Remodelling a minibinder against a WXG100 protein

The target was a WXG100 family type VII secretion target from Actinophytocola xinjiangensis.

Target sequence: MDIDNGRVAAKTLENLAESEFLQLYTKYNGLMTGFEWEGPDSEAFRQTWASDIKRLFDSLKEVLTNQAMDLMKHVADQEAVSGATTHSASH

Starting binder: SRRRRDREERELEAALAAATDPTDRRRLRLQLQIVRAFKRFLARLDAVARSVRSFDPATRDRIRRQLRSAGRGTDPIVDRAASALDALDRQ

Modelled complex:
């Protein structure tokens, strides 16, 4: 694995988790909680949305965050192996 | 969108079952985890869409349209995550 490509991949996953999903959540939370209606189901829906939607987005964010962290650990391990090999070969 | 994730999952499962190289297996497992997480997210959005079946037609159609749009909003995120992981194999 190319160590630099691994770092870029991990940063990309982290940016998706922390930026792209926050924007997606903010947009659709605003749309779902910001419109008014007085139907018999409106309160039940808002309670379901408020309790469930943030959890859904957080769950997906966590998957991407955990993969970014695991990838950075693998990159660090690979860098130590490659650096030791390269350092030895330099003489 | 969910039909695409179903297809991607099946293709990744088949690729992982056939793969023998440990680096390929690691990449494929990561990609499969991502696709499965997005599939679960879409299934939960579909459950919310079904829960509003008895709402007045205008409110129901508005909510379902917004949920479908939110689901489609995940497509570029999945695609960018997959591209980042594909780059791991280029060494």
């Amino acid at each position: 694995m190319d160590i630099d490509n691994g770092r870029v991949a991990a940063k990309t996953l982290e940016n998706l988790a922390e930026s792209e999903f926050l924007q997606l959540y903010t947009k659709y939370n605003g749309l779902m909680t910001g419109f008014e209606w007085e139907g018999p189901d409106s309160e039940a829906f808002r309670q379901t949305w408020a309790s469930d939607i943030k959890r859904l987005f957080d769950s997906l964010k966590e998957v991407l965050t955990n993969q970014a962290m695991d990838l950075m650990k693998h990159v660090a391990d690979q860098e130590a192996v490659s650096g030791a090999t390269t350092h030895s070969a330099s003489h | 969108s969910r039909r695409r994730r179903d297809r991607e999952e099946r293709e990744l499962e088949a690729a992982l079952a056939a793969a023998t190289d440990p680096t390929d297996r690691r990449r494929l497992r990561l990609q499969l985890q991502i696709v499965r997480a997005f599939k679960r997210f879409l299934a939960r959005l579909d459950a919310v869409a079904r829960s509003v079946r008895s709402f007045d037609p205008a409110t129901r159609d508005r909510i379902r349209r917004q949920l479908r749009s939110a689901g489609r909003g995940t497509d570029p995120i999945v695609d960018r995550a997959a591209s980042a992981l594909d780059a791991l194999d280029r060494q």

All structures and binding outcomes came from computer predictions of the complex, not from measurement.

The first step put alanine in place of the binder's Arg40, a second-helix residue with no steady target contact. This was predicted to boost binding, and the variant became the incumbent, the best design so far. Ala40 made no steady contact either. The binder's Gln66 newly met the target's Leu31, but the contacts offered no direct explanation.

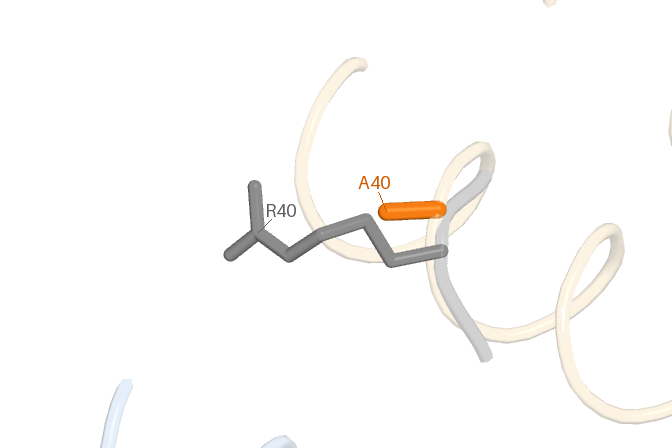
Alanine in place of Arg40, with no target residue near enough to draw; close-ups show old side chains gray, new ones orange and target residues blue. Here and below, any dashes link polar atoms that lie close in one sampled model; some don't hold up in repeat predictions, and the text doesn't count them.

Next, the third helix received asparagine in place of Ser69, which hydrogen-bonded to and packed against the target's Tyr28, and isoleucine in place of Leu85, which grazed its Leu13, Gln67 and Leu71. Predicted affinity was lower. Asn69 kept the packing but lost the hydrogen bond, and Ile85 brushed only Gln67. Either change could have been responsible.

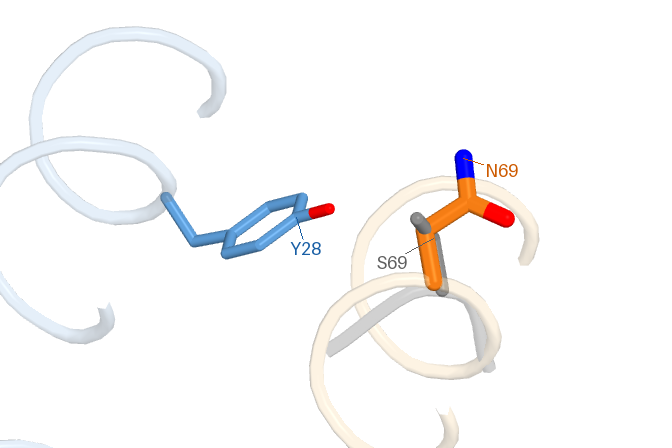
Asparagine in place of Ser69, beside the target's Tyr28.

Glutamine was tried in place of Ala70, which rested against the target's Tyr28. The predicted loss was large, and no reliable complex emerged. A polar amide probably suited this largely nonpolar patch poorly.

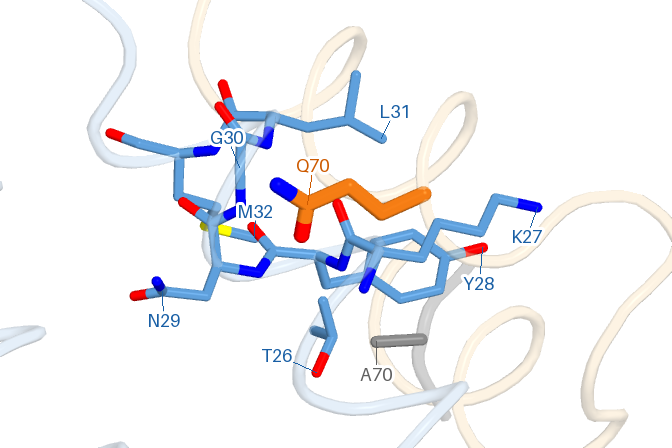
Glutamine in place of Ala70, overlaid on the earlier pose near the target's Tyr28, Leu31 and Met32.

Tyrosine in place of Thr23, which skimmed the target's Met1, was paired with isoleucine in place of Ser69, the partner of its Tyr28. The pair was far inferior by the score, with an uncertain binding position. Isoleucine lacks serine's hydroxyl, although the bulky tyrosine may also have interfered.

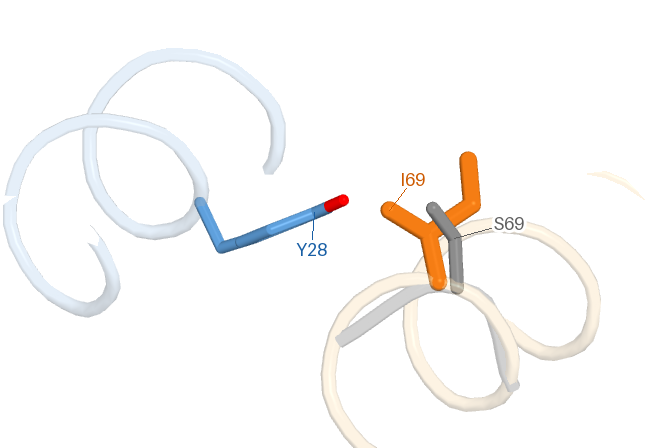
Isoleucine in place of Ser69, overlaid on the earlier pose beside the target's Tyr28.

The following step put lysine in place of Ile77, which lay against the target's Leu16, Glu20 and Phe21. This was predicted to diminish binding greatly and left no dependable pose. Burying a charge beside leucine and phenylalanine probably cost more than the nearby glutamate could repay.

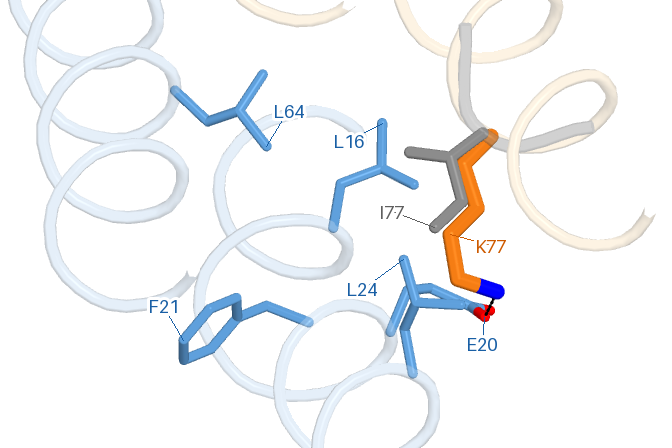
Lysine in place of Ile77, among the target's Leu16, Glu20 and Phe21.

Leucine was then introduced in place of both Phe38, which packed against the target's Leu60 and Leu64, and Ala81, which lightly met its Leu13 and Leu16. Predicted affinity was much lower, and the binder could not be placed reliably. Losing the ring may have left a hollow, or enlarging the alanine may have caused crowding.

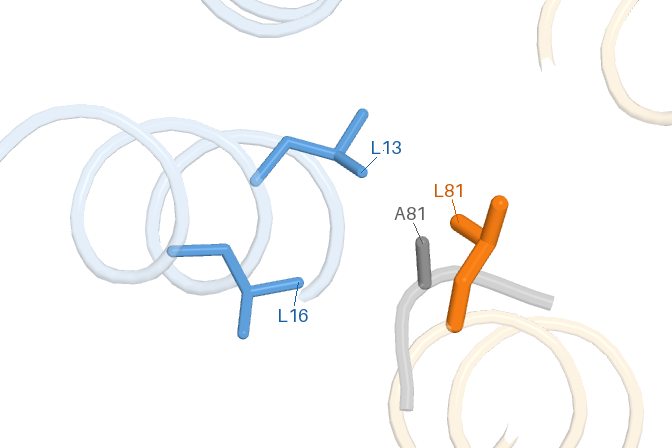
Leucine in place of Ala81, overlaid on the earlier pose near the target's Leu13 and Leu16.

Another step combined isoleucine in place of Arg26, histidine in place of Arg80 and phenylalanine in place of Leu85. Arg26 had hydrogen-bonded to the target's His74, Arg80 had lain on Leu16 and formed a salt bridge with Glu20, and Leu85 had made only glancing contacts. A large predicted loss followed, without a trustworthy structure. Removing both arginines' polar interactions was a plausible cause, though the added ring could have contributed.

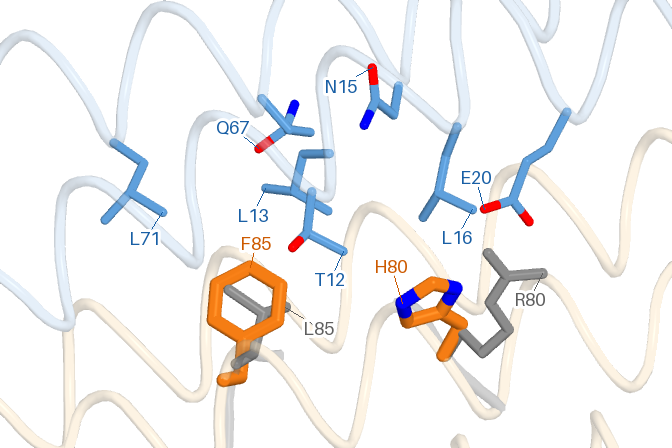
Histidine in place of Arg80 and phenylalanine in place of Leu85, near the target's Leu13, Leu16, Glu20 and Leu71.

Asparagine in place of Gln33, which hydrogen-bonded to the target's Gln67, came with leucine in place of Arg80, the partner of its Glu20. The variant was far inferior by the score, its pose unresolved. Leucine cannot form a salt bridge, and the shorter amide may have fallen short of Gln67; their effects were not separated.

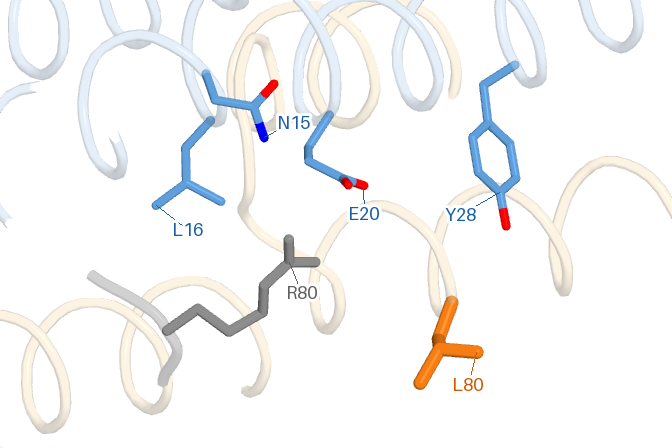
Leucine in place of Arg80, overlaid on the earlier pose near the target's Leu16 and Glu20.

The next step put methionine in place of Phe55, glutamine in place of Thr59 and leucine in place of Ala70. On the target, the loop residue Phe55 had packed against Asp41 and Phe45, Thr59 had grazed Trp37, Asp41 and Ser42, and Ala70 had touched Tyr28. Predicted affinity was higher, and all three were carried forward. Met55 made a backbone hydrogen bond to Asp41, Gln59 settled against Phe35 and Trp37, and Leu70 reached Leu24, Tyr28, Trp49 and Phe57. Leucine apparently filled an aromatic pocket that alanine left vacant and glutamine suited poorly, though the gain belonged to the set.

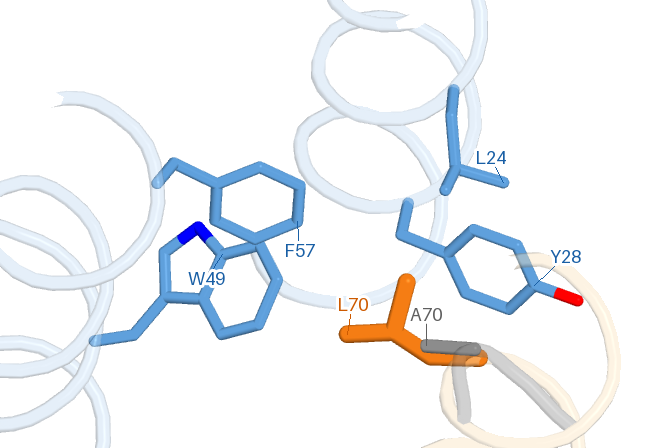
Leucine in place of Ala70, among the target's Leu24, Tyr28, Trp49 and Phe57.

Valine in place of Phe38, now against the target's Phe21 and Leu60, accompanied asparagine in place of the loop's Arg53, which brushed its Trp37 and Asp41. The result was a predicted loss. Val38 only skimmed Leu60, Asn53 had no steady partner, and contacts shifted elsewhere. Valine was probably too small, although the loop replacement may have shared the blame.

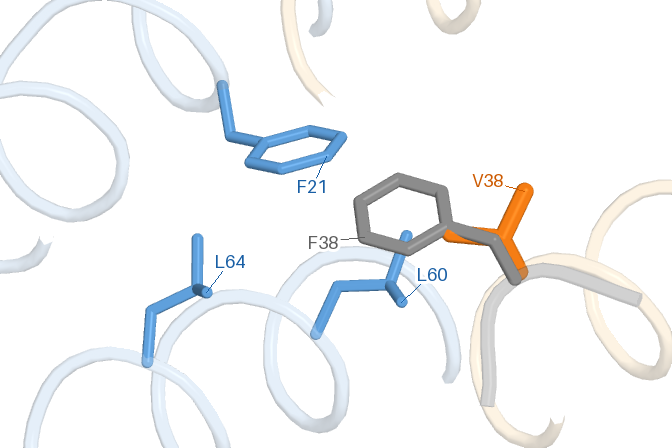
Valine in place of Phe38, near the target's Phe21, Leu60 and Leu64.

Glycine in place of Leu70, which occupied the aromatic pocket, was combined with phenylalanine in place of Leu88, which met the target's Met1 and Leu71. Predicted affinity was far lower, with no credible docking. Glycine would empty the pocket and loosen the helix, while phenylalanine may have crowded its neighbours.

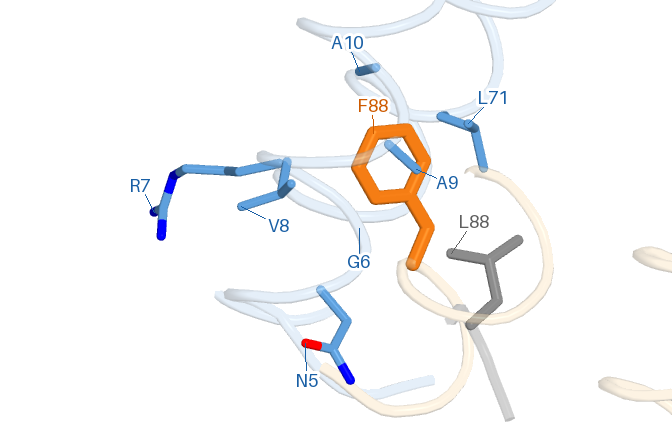
Phenylalanine in place of Leu88, overlaid on the earlier pose near the target's Asn5, Ala9 and Leu71.

Alanine was then restored in place of Leu70, the residue against the target's Leu24, Tyr28, Trp49 and Phe57. This alone was predicted to diminish binding severely, leaving the pose in doubt. Earlier designs had tolerated alanine, so filling the pocket apparently mattered especially once Met55 and Gln59 were present.

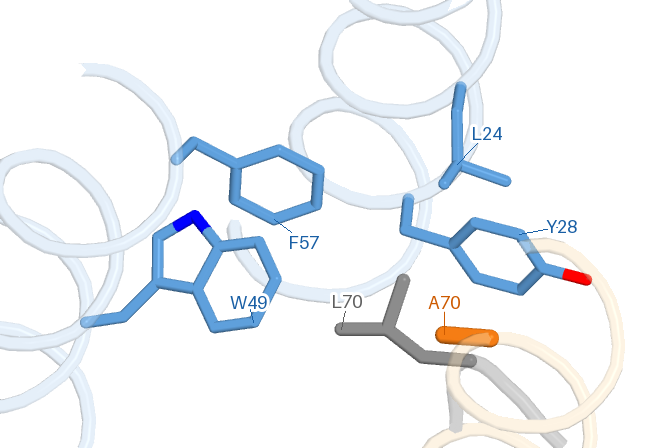
Alanine in place of Leu70, with the target's Leu24, Tyr28, Trp49 and Phe57.

Proline was tried in place of Asp56, a loop residue without steady target contacts. Predicted binding was essentially unchanged, and the incumbent stayed. Pro56 also had no partner. Nearby, the binder gained packing on the target's Asp41 and Phe45 and lost some on Trp37, shifts that perhaps cancelled.

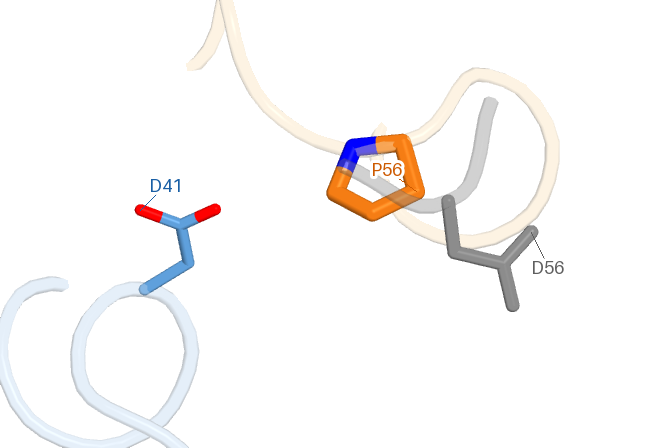
Proline in place of Asp56, near the target's Asp41.

The third helix next received glutamate in place of Gln66, which lay on the target's Met32, and valine in place of Ala87, whose backbone hydrogen-bonded to its Asn5. The pair was superior by the score and joined the incumbent. Glu66 still met Met32, while Val87 kept the bond and added packing against Asn5. That may have helped, but some packing was lost elsewhere and neither replacement was tested alone.

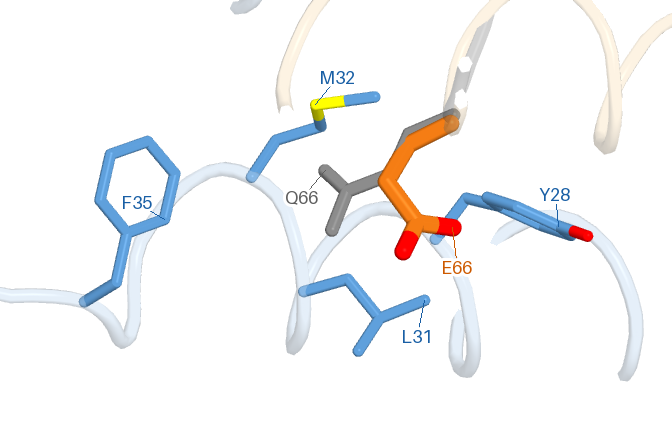
Glutamate in place of Gln66, near the target's Tyr28, Leu31, Met32 and Phe35.

Another step put glutamate in place of Arg26, proline in place of Leu67 and alanine in place of Ser69. These residues had engaged the target's His74, its Met32 and Trp49, and its Tyr28, respectively. The predicted loss was large, and no convincing complex formed. Proline probably disrupted the third helix, but the charge reversal and missing hydroxyl were also suspects.

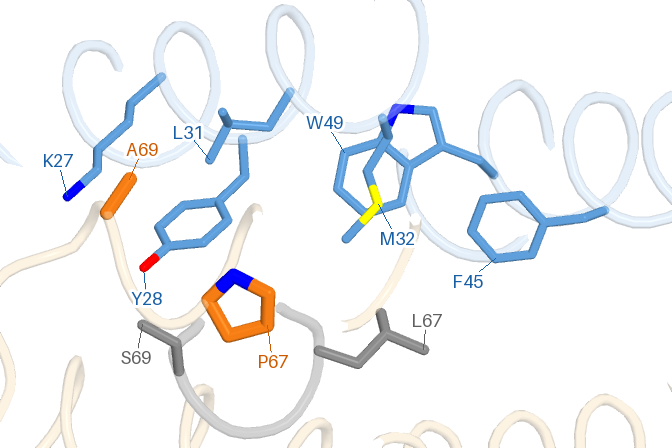
Proline in place of Leu67 and alanine in place of Ser69, overlaid on the earlier pose near the target's Tyr28, Met32 and Trp49.

Phenylalanine in place of Leu30, which met the target's Gln67 through packing and a backbone hydrogen bond, came with glutamate in place of Arg90, which had no steady partner. The variant was inferior by the score. Phe30 kept both interactions and also reached the target's Leu71, while Glu90 remained free, so the contacts did not explain the loss.

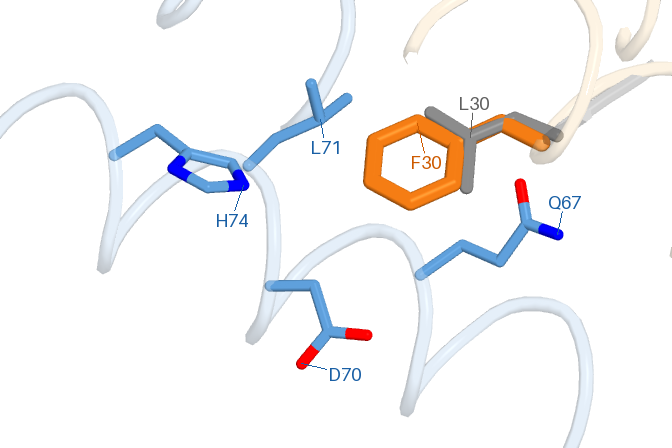
Phenylalanine in place of Leu30, near the target's Gln67, Leu71 and His74.

The best design carried Ala40, Met55, Gln59, Glu66, Leu70 and Val87. Its interface was confidently modelled, and its predicted affinity was far higher than the starting binder's.

Final binder: SRRRRDREERELEAALAAATDPTDRRRLRLQLQIVRAFKAFLARLDAVARSVRSMDPAQRDRIRRELRSLGRGTDPIVDRAASALDVLDRQ

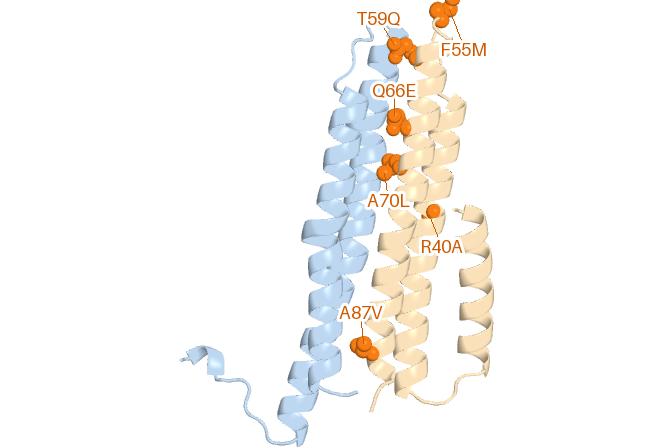
The final complex, with the target pale blue, the binder pale orange and the changed side chains as orange spheres.

The predictions favored hydrophobic side chains fitted to the target's nonpolar face. The clearest cases were the binder's Leu70, in the pocket around Tyr28 and Trp49, and Ile77, against Phe21. Grouped replacements also suggested keeping an aromatic ring at binder position 38 and leucine at 67 and 88. The binder's Ile34, Phe41 and Ile63 extended this surface but were never varied.

With less certainty, the predictions favored retaining polar pairs: the binder's Ser69 with the target's Tyr28, Arg80 with Glu20, Gln33 with Gln67, and Arg26 near His74. They argued against a polar or tiny side chain at binder position 70 and lysine at 77, and probably against proline within the third helix and extra bulk at 81, 85 and 88.